# Mutating an antibody Fv against an Abiotrophia RelE family toxin

Target, a type II toxin-antitoxin system RelE family toxin from Abiotrophia: MRQIQYSKDAFKFLKKQSKQDSARIISAIERKLPDEDDGPLIGHPPFRKLRVGNFRVIYVNNDVIEIVNIGNRGEIYRRIP

Starting Fv, numbered sequentially along each chain: VH: EVQLVESGGGLVQPKGSLKLSCAASGFNFDGNFMNWVRQAPGKGLEWVARIISGDFDAVTYYADSVKDRFTISRDDSQSMLYLQMNNLKTEDTAMYYCVRGQFDYWGQGTSVTVSS VL: DIQMTQSPASLSASVGETVTITCRASGNIENSLAWFQQKQGKSPQLLVYNANRLEDGVPSRFSGSGSGTQYSLKINSLQPEDFGSYYCQHRDPESVTFGGGTKLEIK

All structures and outcomes here were computed, and none was measured by experiment.

## Design 1

With VH Phe33→His, the Fv's hold on the target was predicted to loosen sharply. In CDR-H1, the phenylalanine had rested against target Tyr6, Phe11 and Ile26, a hydrophobic patch where a strand meets a helical face. Histidine gave no reliable pose, possibly because its polar ring suited that patch poorly. The starting Fv remained the template for further mutations.

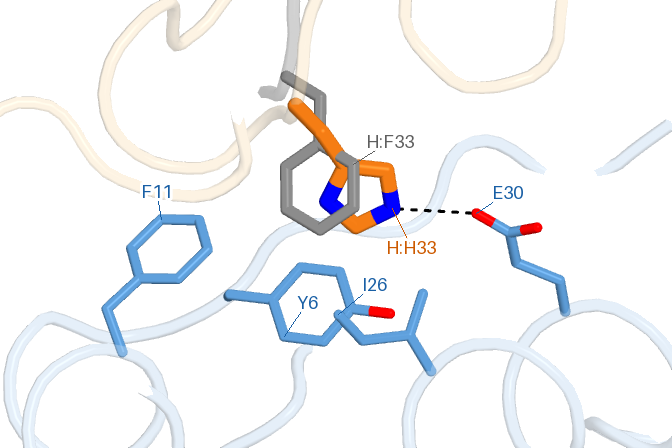
VH Phe33→His beside target Tyr6, Phe11 and Ile26, with the old side chain gray, the new one orange and target residues blue. These views use one predicted model apiece and draw its polar contacts as dashes; the text counts only contacts that most of the models share.

## Design 2

After VH Asn28→Phe, Phe33→Arg, Val59→Thr and Arg100→Gly, predicted binding deteriorated greatly. In the template, VH Asn28 hydrogen-bonded to target Gln5, VH Val59 lay against Lys15 and VH Arg100 grazed Gln3. The mutant could not be placed with confidence. A charge at the hydrophobic patch was a plausible cause, though any of the four mutations could have contributed.

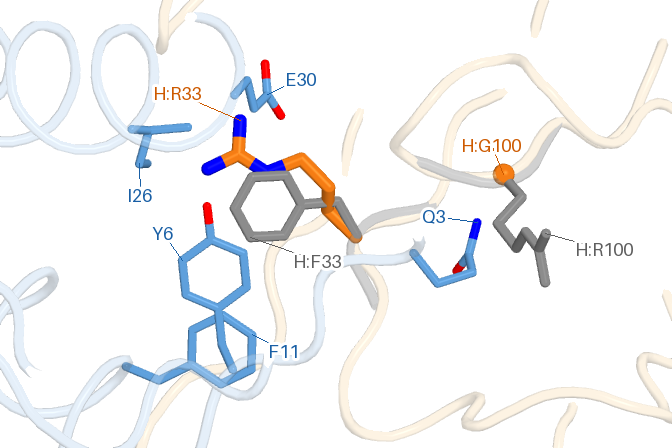
VH Phe33→Arg and Arg100→Gly, laid onto the template's pose, near target Gln3, Tyr6, Phe11 and Ile26.

## Design 3

For VH Gln102→Arg with VL Glu55→Gln, Pro93→Ala and Glu94→Tyr, the prediction was flat, so the template stayed. In CDR-H3, the arginine retained glutamine's packing on target Met1 and Ile4 and its hydrogen bond to the Arg2 backbone, but swapped a bond to the Ile4 backbone for one to Glu30.

VL Gln55 still bonded to the Met1 backbone but no longer packed there, and VL Ala93 covered Ala23 and Ile26 as proline had. VL Tyr94 added packing on Lys19 and Ala23 and a hydrogen bond to Ser22, without net benefit.

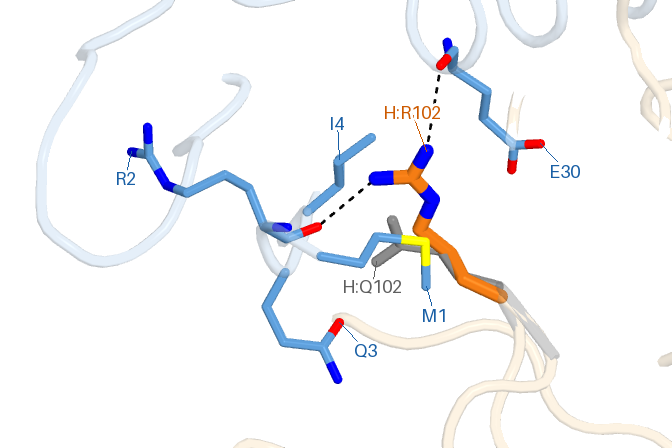
VH Gln102→Arg with target Met1, Arg2, Ile4 and Glu30.

## Design 4

With VH Phe33→Ile, the hold was predicted to tighten. Isoleucine touched the same target residues, Tyr6, Phe11 and Ile26. Elsewhere, VH Arg50 gained a salt bridge to target Glu30, and framework VH Tyr61 settled against Ala23 and hydrogen-bonded to its backbone. A smaller but still hydrophobic side chain may have let its neighbors seat better. This design became the template.

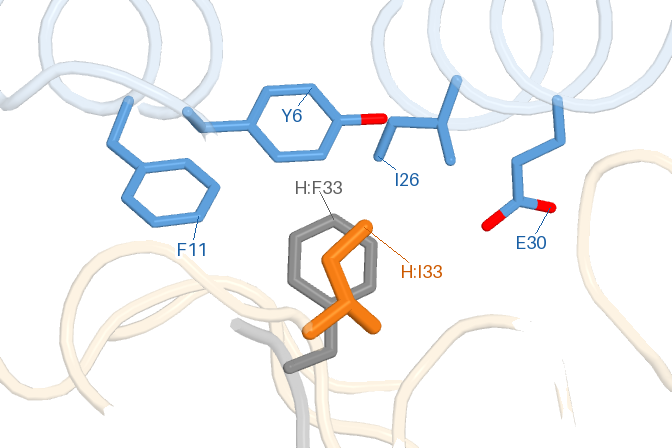
VH Phe33→Ile with target Tyr6, Phe11, Ile26 and Glu30.

## Design 5

Following VH Ile52→Phe and Gln102→Leu with VL Asp56→Leu, modelled binding fell steeply. VH Leu102 packed on target Met1, Ile4 and Glu30, but its hydrocarbon side chain could not hydrogen-bond, and the bonds to the Arg2 and Ile4 backbone disappeared. VL Leu56 lost aspartate's faint contact with Met1.

VH Phe52 met Phe11 and Ile26 as isoleucine had, yet VH Ile33 lost Ile26 and VH Tyr61 lost Ala23. Crowding by the ring and the missing bonds may both have mattered. The template was unchanged.

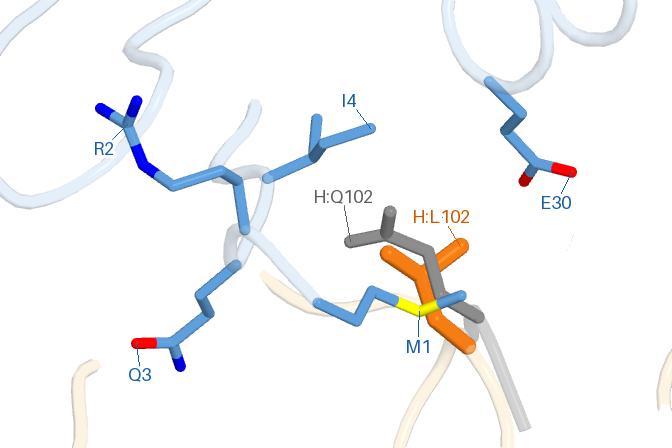
VH Gln102→Leu with target Met1, Arg2, Ile4 and Glu30.

## Design 6

The forecast for VH Asp30→Ser, Ile33→Tyr and Phe56→Leu with VL Pro93→Leu was far weaker binding. VH Tyr33 reached only target Tyr6, giving up Phe11 and Ile26, perhaps because it was too long and polar for the patch. VH Ser30 lost a light touch on Phe11, and VH Leu56 traded a backbone hydrogen bond to Lys15 for packing on Lys8.

VL Leu93 contacted Leu14 and Ile26 instead of Ala23 and Arg24. Salt bridges from VH Arg50 to target Glu30 and from VL Arg53 to Asp35 also broke. None of these mutations was kept.

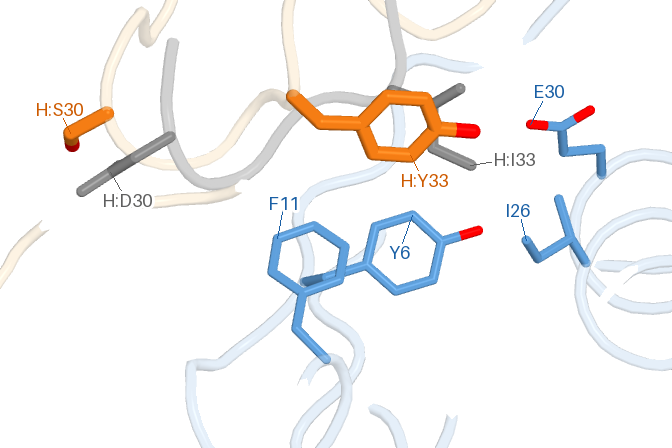
VH Ile33→Tyr and Asp30→Ser near target Tyr6, Phe11 and Ile26.

## Design 7

With VH Asp30→Glu, the hold was expected to stay about the same. Aspartate had only brushed target Phe11, whereas the longer glutamate formed a salt bridge with Lys8. Such pairs often earn little, since both charges must shed water and both side chains lose freedom. The template kept aspartate.

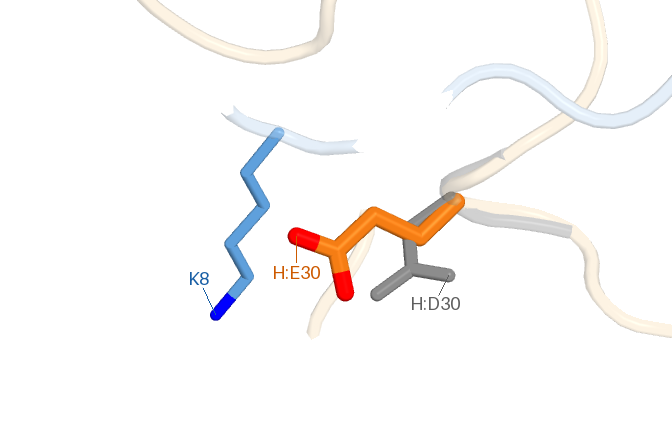
VH Asp30→Glu with target Lys8.

## Design 8

After VH Gln102→Arg with VL Asp92→Gly and Pro93→Asn, predicted binding improved. The arginine again packed on target Met1 and Ile4 and hydrogen-bonded to the backbone of Arg2 and Glu30. In CDR-L3, VL Asn93 kept proline's contact with Ala23, gave up Arg24 and added a hydrogen bond to Ser27. VL residue 92 made no lasting contact before or after.

VH Asp104 gained packing on Met1, and VH Ile52 moved from Phe11 to Leu14. Since the arginine had also appeared in the neutral design 3, it could not take the credit alone. All three mutations entered the template.

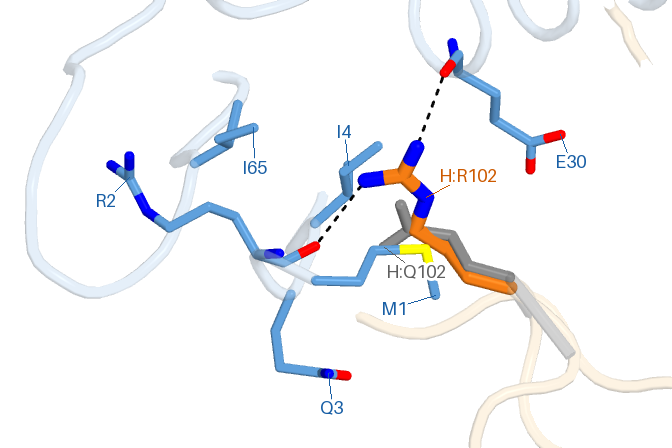
VH Gln102→Arg with target Met1, Arg2, Ile4, Glu30 and Ile65.

## Design 9

For VH Gly31→Ala, Gly101→Lys and Arg102→Val, computed binding was down by a wide margin. VH Ala31 preserved the backbone-to-backbone hydrogen bond with target Tyr6 and added packing on Gln5. VH Lys101 lay against Gln3 and Ile4, where glycine had merely skimmed Glu30.

VH Val102 touched Met1 and Glu30 but lost Ile4 and both of arginine's hydrogen bonds, while VH Asp104 slipped off Met1. The new packing apparently did not compensate, and the template stood.

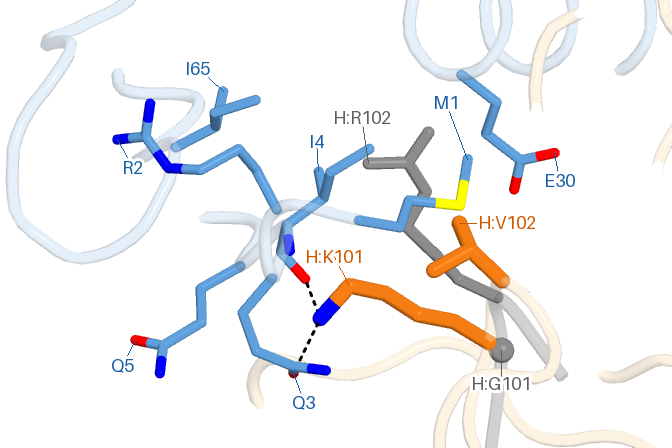
VH Arg102→Val and Gly101→Lys near target Met1, Arg2, Gln3, Ile4 and Glu30.

## Design 10

With VH Arg102→Val and VL Glu30→Leu, Tyr49→Arg and Asn93→Thr, the hold was predicted to loosen. Valine again forfeited the backbone bonds and the contact with target Ile4, and VL Thr93 stayed on Ala23 but lost the bond to Ser27.

There were gains: VL Arg49 kept tyrosine's contact with Met1 and added a salt bridge to Asp35, VL Leu30 packed on Arg31, and VH Asn32 bonded to Gln3. The lost hydrogen bonds probably outweighed them, and the design was set aside.

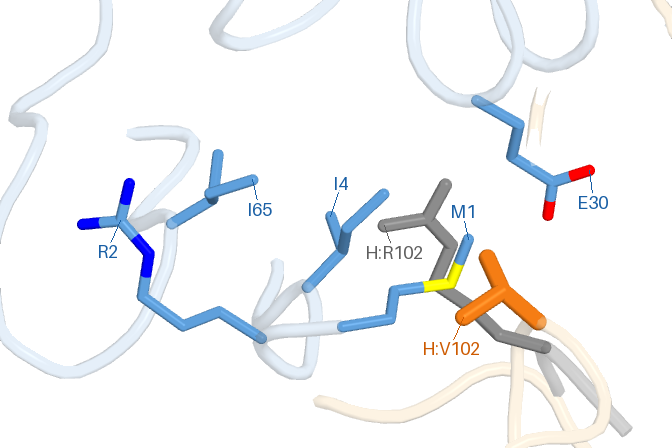
VH Arg102→Val with target Met1, Arg2, Ile4 and Glu30.

## Design 11

After VH Ile52→Leu, predicted binding remained comparable. In CDR-H2, leucine retained target Leu14 and Ile26 and also reached Phe11, while VL Glu94 lost its packing on Gln20. The helical face seemed to accept either aliphatic shape, and the template kept isoleucine.

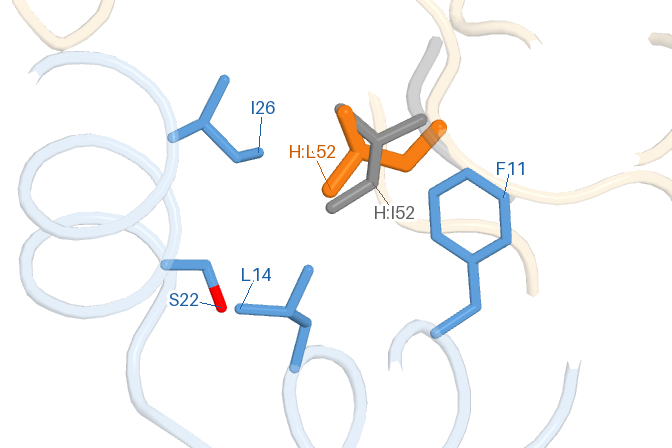
VH Ile52→Leu with target Phe11, Leu14 and Ile26.

## Design 12

The call for VH Arg50→Lys with VL Glu30→Leu and Arg53→Lys was no real change in modelled binding. VL Lys53 preserved the salt bridge to target Asp35, suggesting that either positive side chain could serve. VH Lys50 lost the bridge to target Glu30, and VL Leu30 packed on Arg31, which glutamate had only grazed. These effects either were small or cancelled, and none was carried forward.

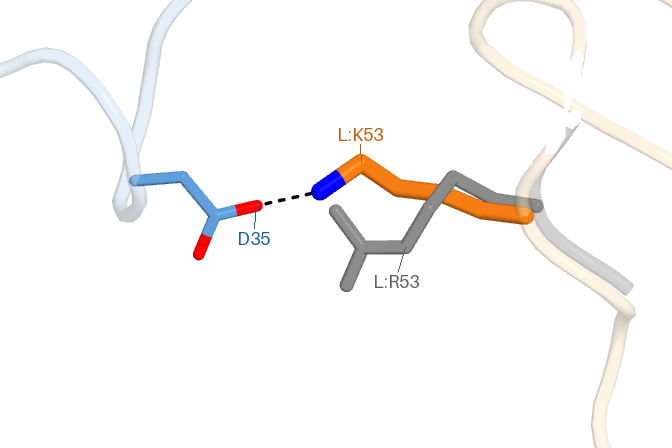
VL Arg53→Lys with target Asp35.

## Design 13

With VL Ser32→Ala, the Fv was expected to hold about as well as before. The CDR-L1 serine's marginal contact with target Arg31 vanished, as did the salt bridge from VH Arg50 to target Glu30. Neither appeared essential. The template stayed as it was.

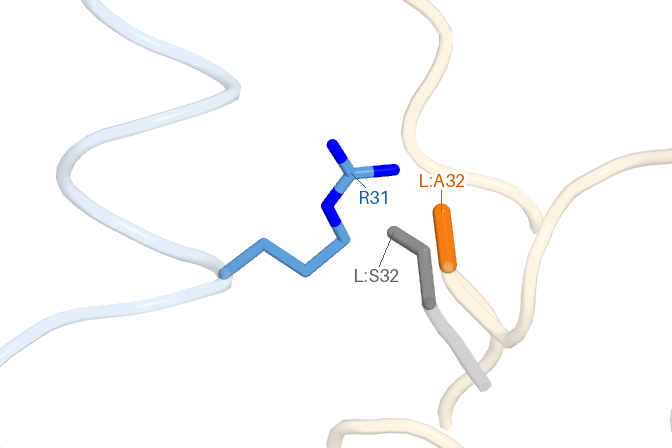
VL Ser32→Ala near target Arg31.

## Design 14

Following VH Ile52→Leu and Ser53→Gly with VL Ser32→Ala and Glu55→Gln, predicted binding improved. VH Leu52 spanned target Phe11, Leu14 and Ile26, while VH Gly53 gave up serine's packing on Phe11 and Lys15, leaving only a slight touch on Phe11. VL Gln55 stopped packing on Met1 but kept the bond to its backbone, now joined by one from VL Asp56. VL Ala32 made no lasting contact, and the VH Arg50 salt bridge was lost again.

Only the glycine had not already appeared in a neutral design. It may have given the leucine room or relaxed the loop, but it was never tested alone. All four mutations joined the template.

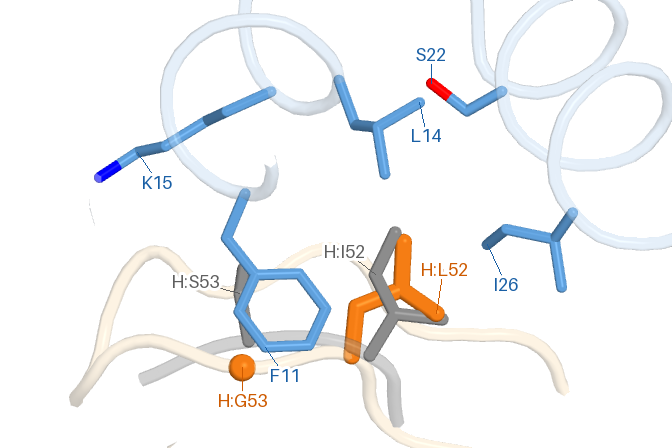
VH Ile52→Leu and Ser53→Gly with target Phe11, Leu14, Lys15 and Ile26.

## Design 15

For VH Gly53→Met and Arg100→Gly with VL Asp56→Glu and Gly92→Glu, the prediction was a large drop in binding. VH Met53 reached into the target's Tyr6, Phe11 and Ile26 patch, and the Fv sat differently, with VH Asp55 and Phe56 newly against Phe11.

Along the target's N-terminal stretch, VH Asn28 lost Gln5, VH Gly31 lost its backbone bond to Tyr6, VH Gly100 lacked arginine's bond to Gln3, and VL Glu56 no longer held Met1. VL Glu92 found no steady partner. Added bulk may have levered the Fv away, though the missing arginine could also have contributed. The template was retained.

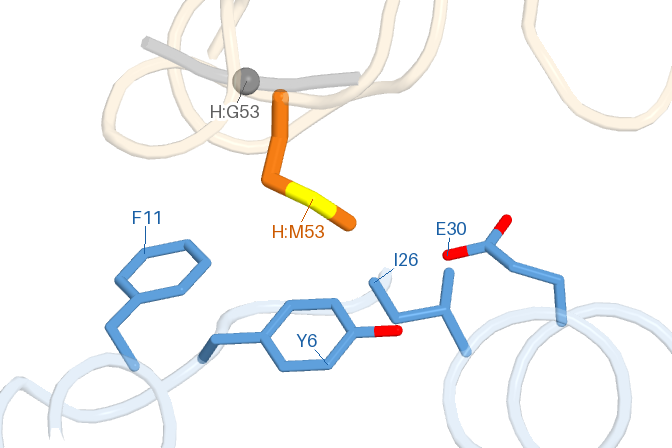
VH Gly53→Met, with the old binder laid onto the new pose, near target Tyr6, Phe11 and Ile26.

## The best design and what the target wants

Design 14 was the best overall, with a confidently modelled interface and far stronger predicted binding than the start. It carried VH Phe33→Ile, Ile52→Leu, Ser53→Gly and Gln102→Arg, with VL Ser32→Ala, Glu55→Gln, Asp92→Gly and Pro93→Asn.

Its sequence: VH: EVQLVESGGGLVQPKGSLKLSCAASGFNFDGNIMNWVRQAPGKGLEWVARILGGDFDAVTYYADSVKDRFTISRDDSQSMLYLQMNNLKTEDTAMYYCVRGRFDYWGQGTSVTVSS VL: DIQMTQSPASLSASVGETVTITCRASGNIENALAWFQQKQGKSPQLLVYNANRLQDGVPSRFSGSGSGTQYSLKINSLQPEDFGSYYCQHRGNESVTFGGGTKLEIK

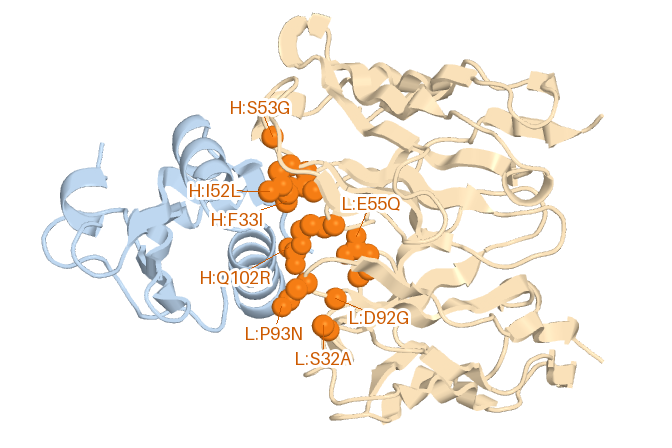
The whole final complex, with the target pale blue, the binder pale orange and side chains that differ from the start as orange spheres.

The predictions favored moderately sized aliphatic side chains on the target's hydrophobic patch of Tyr6, Phe11, Leu14 and Ile26: isoleucine at VH 33, and leucine or isoleucine at VH 52, beside a small residue at VH 53. Designs with His, Arg or Tyr at VH 33, Phe at VH 52 or Met at VH 53 fared poorly, although only the histidine was tested alone.

Along target Met1 to Tyr6, they favored hydrogen bonding, much of it to the backbone, from VH Asn28, Gly31, Arg100 and Asp104 and VL Gln55 and Asp56. VH 102 called for a long polar side chain, arginine or glutamine, that could both pack and bond; every design with leucine or valine there lost ground.

Around these regions, the best model placed VH Tyr61 on target Lys19 and Ala23, VL Asn93 at Ser27 and a positive charge at VL 53 opposite Asp35. Salt bridges to target Lys8 and Glu30 appeared dispensable. Above all, the predictions argued against trading the N-terminal hydrogen bonds for extra packing.